Substitutions in a nanobody directed at a bacterial DUF5655 domain-containing protein

The target was a bacterial DUF5655 domain-containing protein, with the sequence: MPTASNKMIGDFSGKPASAAMYTAIESYVMSLGAVTKHLTAQVSFSVNRKFLWVWAYEKTADGTLFLNVRLDRSMEDPHFHRVDQVSANRWNHHVVVKTMEAAESGWLRDLIRAGHEFAAQ

The starting nanobody, numbered sequentially along its chain, was: EVQLVESGGGLVQPGGSLRLSCTTSTSLSSIFVVGWYRQAPGKQRELVASILNFGDTHYADSMKGRFTISRDNARNTVFLEMNNLTTEDTAVYYCNAVVITLDLIEEEYWGQGTQVTVSS

Predicted starting complex, target first:
């Protein structure tokens, strides 16, 4: 197991459903190749640049997981709870995941793969 | 930087009600979560309720059914409605905001607090 920050440990403490969803997402992300995992206040993933952030929030109920996927374009989709422009060519796409079905969904995997392709450029 | 101003505290009899307000200096939609915490004398600060920017709420188990958190985006204000108050609810109540920056850094801000006193 990689060493987690005290913040990250606290955020997942007592949250087995969130941890299970995280593990499923991590497994998929790492399968895409050339991915580096970073353990800071959130877990993040990079190739040549960071593209995915994953975190739980300590003050929410178990079974909620927060993601941000960075792309070089904005997307509109009902699954995003927020899309923010970071700079001229960078957008953050925030997703709230509340079920294992969503965590393993083709839609989320396609989004993560798009982030991976962006990060590999 | 987010500034938070609490109001609505005061003295109330047991069984009474109060509505606390927390007005934020920035848009509520830009704040990841707003929470109400309280601290009674000699006790640790504890979460009372929180509301996420997409509307989901969370309550500490001891407050369920008596307290309601809500938000008014037009006025940048989060409310805590407290009903059926007892002397054990006497505390300073603090508003807290967590902002997640575009670089995914969590920034935490606190208000100065408002006193709630429940006494006969």
């Amino acid at each position: 197991m990689p060493t987690a920050s005290n913040k990250m440990i606290g955020d997942f403490s007592g949250k087995p459903a969130s941890a299970a969803m995280y593990t499923a997402i991590e497994s998929y992300v790492m399968s895409l190749g050339a991915v580096t995992k970073h353990l800071t206040a959130q877990v993040s993933f990079s190739v040549n640049r960071k593209f995915l952030w994953v975190w739980a929030y300590e003050k929410t109920a178990d079974g909620t997981l927060f993601l941000n996927v960075r792309l070089d374009r904005s997307m509109e989709d009902p699954h995003f709870h927020r899309v923010d422009q970071v700079s001229a060519n960078r957008w953050n796409h925030h997703v709230v995941v509340k079920t294992m079905e969503a965590a393993e969904s083709g839609w989320l995997r396609d989004l993560i793969r798009a982030g991976h392709e962006f990060a590999a450029q | 930087e987010v500034q938070l101003v609490e109001s609505g505290g005061g003295l109330v009899q047991p069984g009474g009600s109060l509505r606390l307000s927390c007005t934020t200096s920035t848009s509520l939609s830009s704040i990841f979560v707003v929470g109400w915490y309280r601290q009674a004398p000699g006790k640790q600060r504890e979460l009372v309720a929180s509301i996420l920017n997409f509307g989901d709420t969370h309550y500490a188990d001891s407050m369920k059914g008596r307290f309601t958190i809500s938000r008014d985006n037009a006025r940048n204000t989060v409310f805590l409605e407290m009903n059926n108050l007892t002397t054990e609810d006497t505390a300073v109540y603090y508003c807290n905001a967590v902002v997640i920056t575009l670089d995914l850094i969590e920034e935490e801000y606190w208000g100065q607090g408002t006193q709630v006193t429940v006494s006969s």

All structures and binding effects described here came from computation rather than measurement.

Step 1 paired L52M with I100R: predicted binding deteriorated sharply versus the parent sequence. In the binder, L52 of CDR2 had rested against target T60 and F66, and I100 of CDR3 against target W55. The variant could not be placed reliably on the target. A more flexible chain at 52 or a charge at 100 may have disturbed these nonpolar contacts, but the effects could not be separated. Both were dropped.

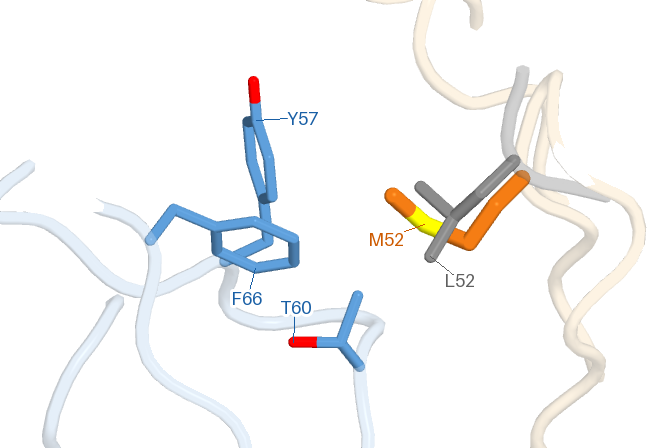
L52M near target Y57, T60 and F66, with the old side chain in gray, the new one in orange and target residues in blue. Here and below, any dashes link polar atoms that lie close in one sampled model; the discussion ignores those that don't recur across predictions.

In step 2, S30R with L104E conferred greatly diminished predicted binding, judged against the parent sequence, and gave no dependable model of the complex. Binder S30, in CDR1, had only grazed target R82. Binder L104, in CDR3, had lain against target W53 and W55 while its backbone hydrogen-bonded to Q42. A carboxylate is costly to bury against tryptophans, and arginine at 30 might have repelled R82. Neither was kept.

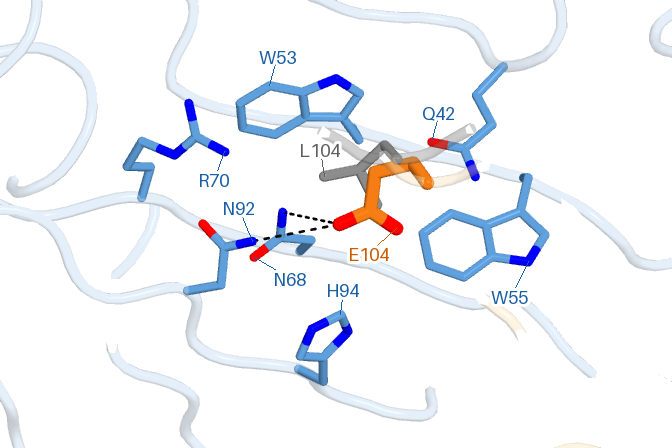
L104E with target Q42, W53, W55 and N68.

In step 3, the L102R and L104E variant was predicted to be a far worse binder than the parent sequence. Binder L102 had anchored CDR3 through backbone hydrogen bonds to target R70 and N92, with its side chain against D84 and V86. With both leucines replaced by charged residues, no convincing binding mode emerged, plausibly because the loop had lost much of its hydrophobic surface. The pair was discarded.

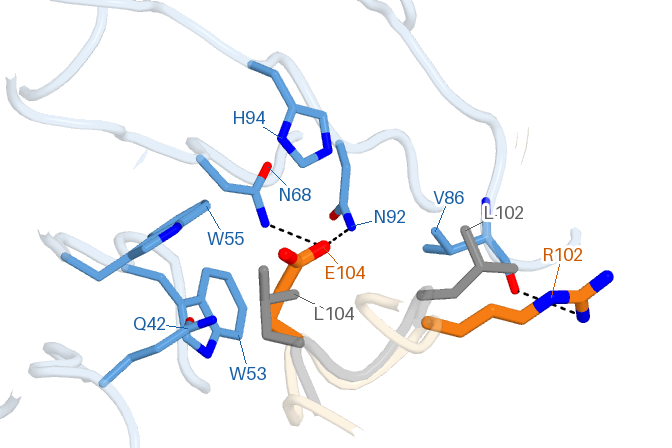
L102R and L104E with target W53, W55, V86 and N92.

Following H58Y in step 4, the modelled complex was more stable. The histidine, in the binder's CDR2, had touched only target K59, whereas tyrosine extended along the target loop to T60 and A61. Binder S50 also gained a hydrogen bond to the backbone of K59. The larger ring apparently covered this loop better and may have helped seat the neighboring part of the binder. H58Y entered the parent sequence.

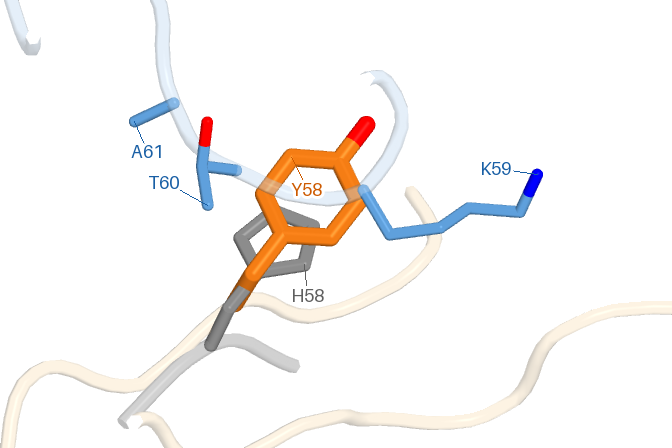
H58Y beside target K59, T60 and A61.

Modeling of step 5 suggested that, upon L102Y, the binder lost affinity for the target. Tyrosine kept the backbone hydrogen bonds to target R70 and N92 and the contact with D84. It also touched V86, as leucine had in the starting model. The contacts therefore did not explain the loss, though this lone substitution showed that the predictions preferred leucine here. It was retained.

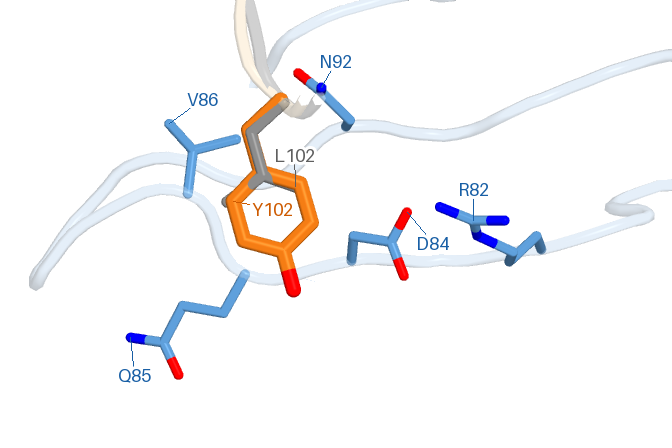
L102Y with target D84, V86 and N92.

Step 6 combined V33K with L104A: computed binding fell far below that of the parent sequence, and the binder's placement became uncertain. Binder V33, in CDR1, had sat against target Y57. Lysine brought a charge to that nonpolar contact, while alanine removed most of the side chain that had met target W53 and W55. Either could have been responsible, and both were set aside.

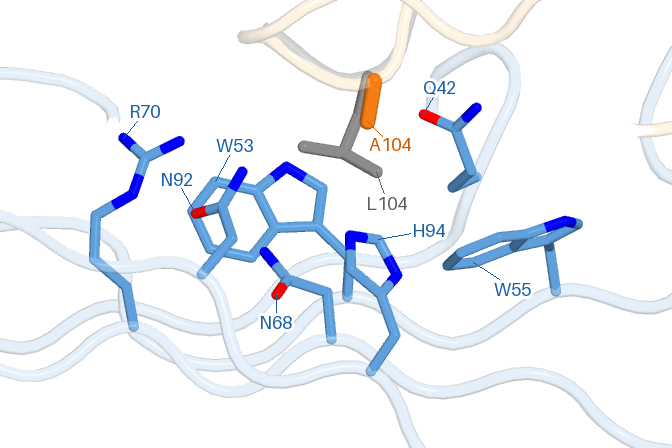
L104A, with the variant laid onto the earlier design's pose, near target Q42, W53 and W55.

In step 7, D56I with L102R conferred much weaker predicted binding than the parent sequence had. Binder D56, in CDR2, had formed a salt bridge with target K98, which isoleucine could not replace. Arginine at 102 might have paired with target D84, but it also brought positive charge toward R70. No trustworthy complex was available to test either idea, and the parent sequence stood.

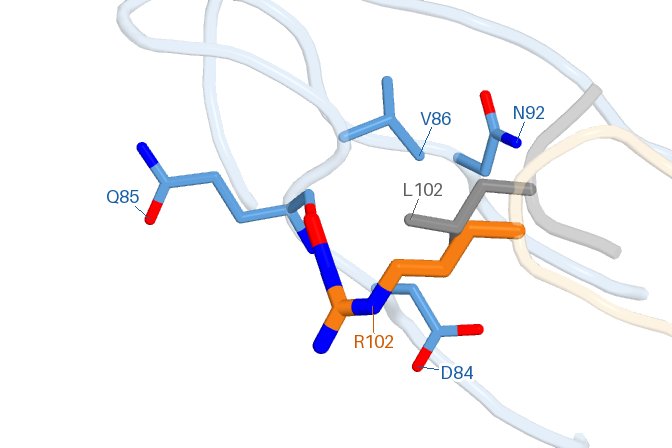
L102R near target D84, Q85, V86 and N92.

The step 8 variant, D56E with L104F, was expected to be a worse binder than the parent sequence. Glutamate preserved the salt bridge to target K98. Phenylalanine touched target Q42, N68 and H94 as well as W53 and W55, but the backbone hydrogen bond to Q42 disappeared. Nearby, binder L102 lost its contact with target D84 and its backbone bond to N92. The bulky ring may have pushed CDR3 out of position, although D56E could also have contributed. Neither was adopted.

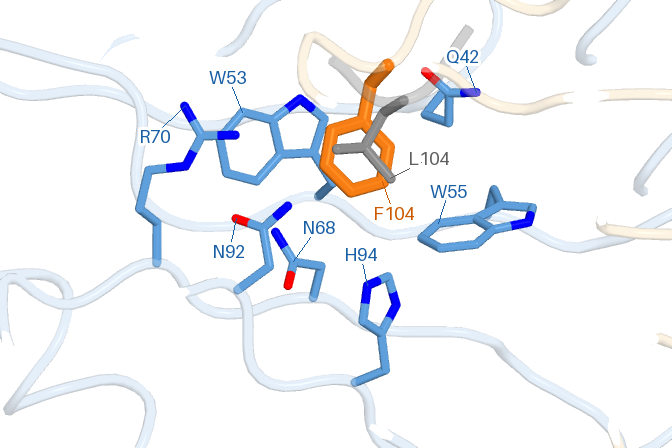
L104F among target Q42, W53, W55, N68 and H94.

Following D56G and Y58W in step 9, the complex was predicted to be far less stable, and its geometry could not be settled. Glycine removed the binder's charge partner for target K98 and probably loosened CDR2. Tryptophan may have been too broad for the place tyrosine had occupied along target K59, T60 and A61. Both were rejected.

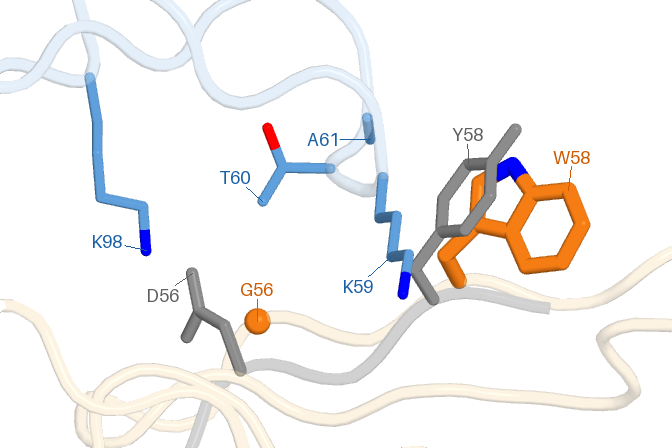
D56G and Y58W with target K59, T60, A61 and K98.

Modeling of step 10 suggested that, upon S30Y, the binder roughly retained its affinity. Tyrosine lay against target R82, which serine had scarcely reached. Aromatic rings often associate well with arginine, but this contact seemed too peripheral to matter. Serine stayed in the parent sequence.

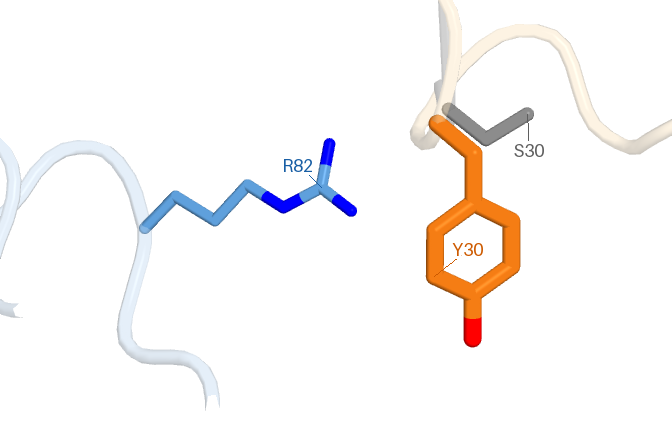
S30Y beside target R82.

Step 11 joined S30R to Y58H: predicted binding deteriorated versus the parent sequence. Arginine at binder position 30 put a positive charge close to target R82. The restored histidine touched target K59 and T60 but fell short of A61. Undoing the gain of step 4 could have accounted for the result, with repulsion at R82 perhaps adding to it. Neither was carried forward.

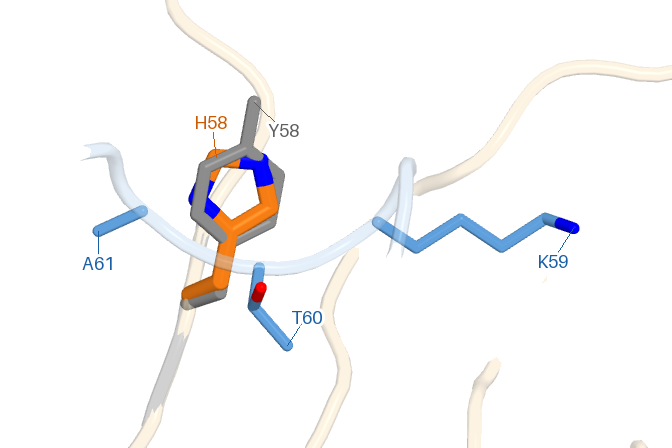
Y58H beside target K59, T60 and A61.

In step 12, L52T with Y58Q conferred severely diminished binding in the predictions and left no credible docked arrangement. Threonine offered less nonpolar surface than leucine to target T60 and F66, and glutamine lacked the ring that had covered K59 through A61. Weakening both CDR2 contacts at once was a likely cause. The parent sequence was unchanged.

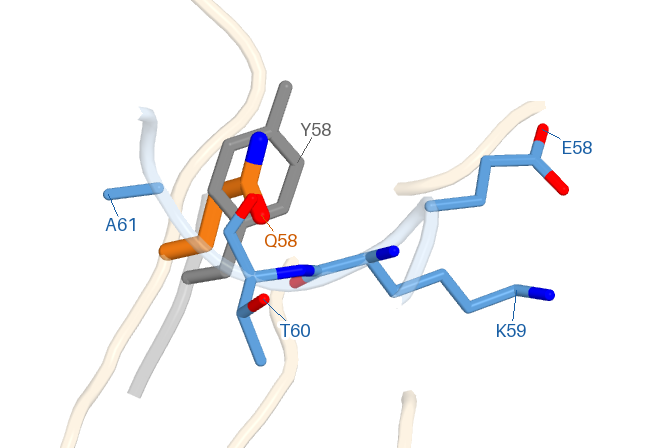
Y58Q near target E58, K59, T60 and A61.

In step 13, the V33I and E106R variant was predicted to be a better binder than the parent sequence. Isoleucine maintained the contact with target Y57 using a slightly larger branched chain. Binder E106, in CDR3, had formed a salt bridge with target K7 but had also sat near the like-charged D11. Arginine gave up the K7 pairing and formed a salt bridge with D11, on a target helix. Turning that repulsion into attraction was an appealing explanation, though neither substitution was tested alone. Both joined the parent sequence.

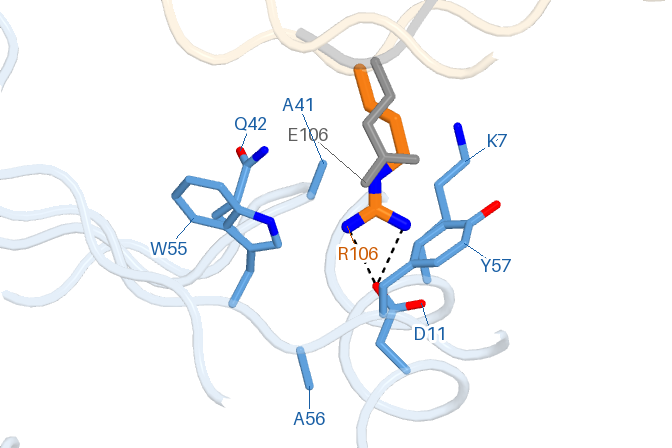
E106R with target K7, D11, Q42 and A56.

Following F54I and V98F in step 14, the computed complex was much less stable. Binder F54, in CDR2, had spanned target F66, H81 and V96, whereas isoleucine reached only H81. Phenylalanine at 98, in CDR3, made fuller contact with target Y57 than valine had.

The rest of the interface shifted as well. Binder F32 moved from target Y57 to H81, binder L52 lost T60, and binder L102 lost its backbone bond to R70. Gains from binder I100 to target W55 and from binder E108 to Y57 evidently did not compensate. Both the missing ring at 54 and crowding at 98 were plausible causes, and the pair was dropped.

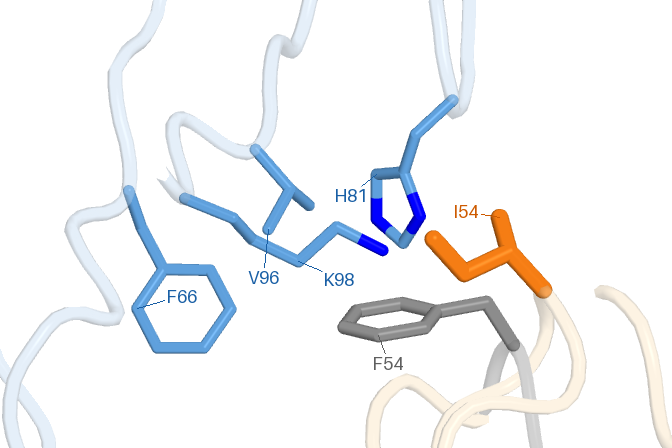
F54I with target F66, H81 and V96.

Modeling of step 15 suggested that, upon I33L and L52G, the binder lost affinity. Leucine at 33 touched target Y57 and T60, but glycine at 52 made no lasting contact, giving up leucine's hold on T60 and F66. Binder F54 shifted from target H81 toward T60, and binder D56 gained a hydrogen bond to target T64. The neighbors appeared to rearrange around the gap without making up for it. Neither substitution was kept.

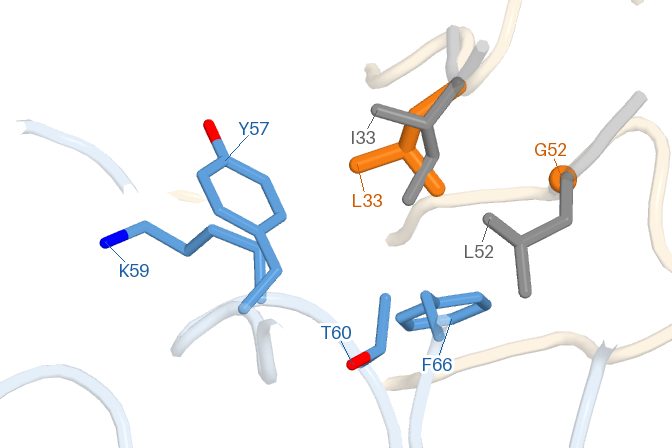
I33L and L52G with target Y57, T60 and F66.

Step 16 brought together N53S and L104I: predicted binding improved over the parent sequence. Serine, in the binder's CDR2, preserved the hydrogen bond that asparagine had made to target H81. Isoleucine kept leucine's contacts with target W53, W55 and N68, although the backbone bond to Q42 was lost, and binder I100 gained contact with W55. A differently branched chain of the same size may have let CDR3 settle better on the tryptophans, but the serine's share was unknown. Both were carried forward.

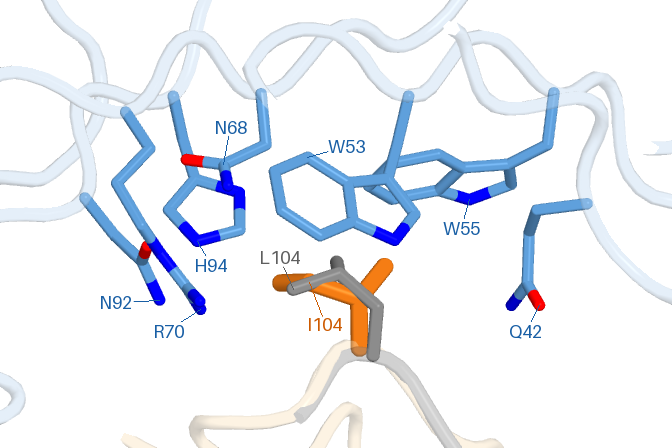
L104I with target Q42, W53, W55 and N68.

In step 17, I33H with I104S conferred far poorer predicted binding, judged against the parent sequence. Histidine hydrogen-bonded to target Y57 and touched K59. Serine hydrogen-bonded to target N68, regained the backbone bond to Q42 and still touched W53, but lost W55. Binder S50 also lost its bond to the K59 backbone, and binder Y58 lost target A61. The new polar contacts seemed a poor exchange for nonpolar coverage and a well-seated CDR2. Both were discarded.

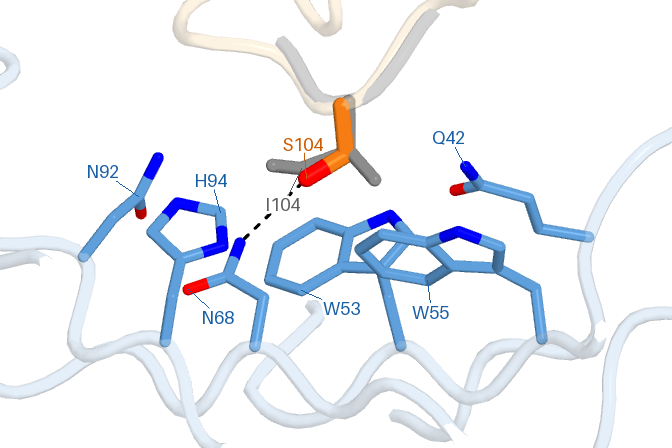
I104S with target Q42, W53, W55 and N68.

The step 18 variant, I33F with Y58F, was expected to be a worse binder than the parent sequence. Phenylalanine at 33 reached target K59 as well as Y57, while phenylalanine at 58 had no persistent target contact. Binder S50 lost its bond to the K59 backbone, and binder L52 lost target F66. As in step 17, a ring at 33 may have displaced the K59 loop from CDR2, though the missing hydroxyl at 58 could also have mattered. Neither was retained.

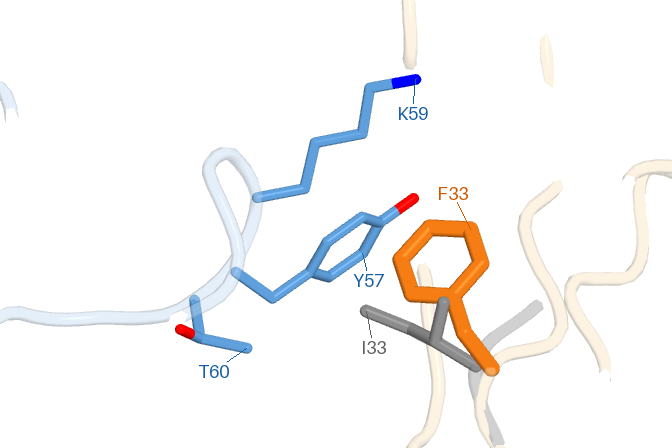
I33F with target Y57, K59 and T60.

The best design was the one from step 16, carrying V33I, N53S, H58Y, L104I and E106R. It was predicted to bind far better than the starting nanobody, with a confidently modelled interface. Its sequence was: EVQLVESGGGLVQPGGSLRLSCTTSTSLSSIFIVGWYRQAPGKQRELVASILSFGDTYYADSMKGRFTISRDNARNTVFLEMNNLTTEDTAVYYCNAVVITLDIIREEYWGQGTQVTVSS

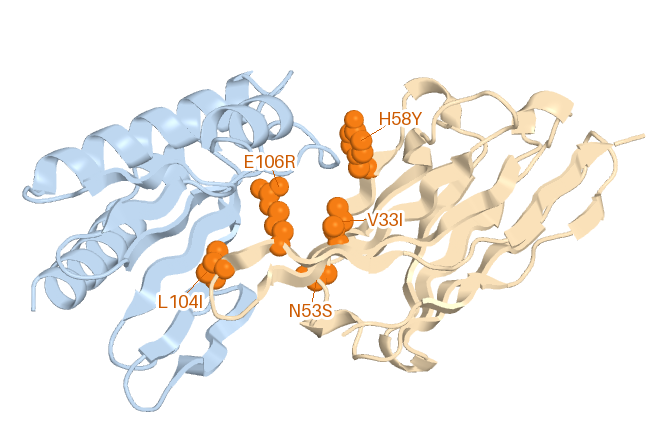
The whole final complex, with the target in pale blue, the binder in pale orange and the side chains that differ from the start as orange spheres.

The predictions favored a binder that covered the target's exposed aromatic residues with hydrophobic side chains of suitable size. In CDR3, this meant isoleucine at 100 against target W55, isoleucine at 104 against W53, W55 and N68, and leucine at 102 against D84 and V86, with its backbone bonded to R70 and N92. In CDR1, F32 met target Y57 and F66, and a branched aliphatic residue at 33 met Y57. In CDR2, L52 covered target T60 and F66, while the ring of F54 spanned F66, H81 and V96. Tyrosine at 58 was the favored partner for the target's K59 to A61 loop, alongside framework L47 and the hydrogen bond from binder S50.

Around these contacts, the favored design placed an acid at 56 opposite target K98, a small hydrogen-bonding residue at 53 opposite H81, and arginine at 106 opposite D11, where it also touched Q42 and bonded to the backbone of A56. Position 30 tolerated tyrosine without benefit.

The predictions disfavored variants with charges at binder positions 33, 100, 102 or 104, smaller side chains at 52, 54 or 104, rings at 33, 98, 102 or 104, no acid at 56, or replacements for tyrosine at 58. Most of these were seen only in paired substitutions, so the individual preferences remained inferences. Additional contacts did not reliably improve predicted binding, particularly when neighboring residues lost theirs.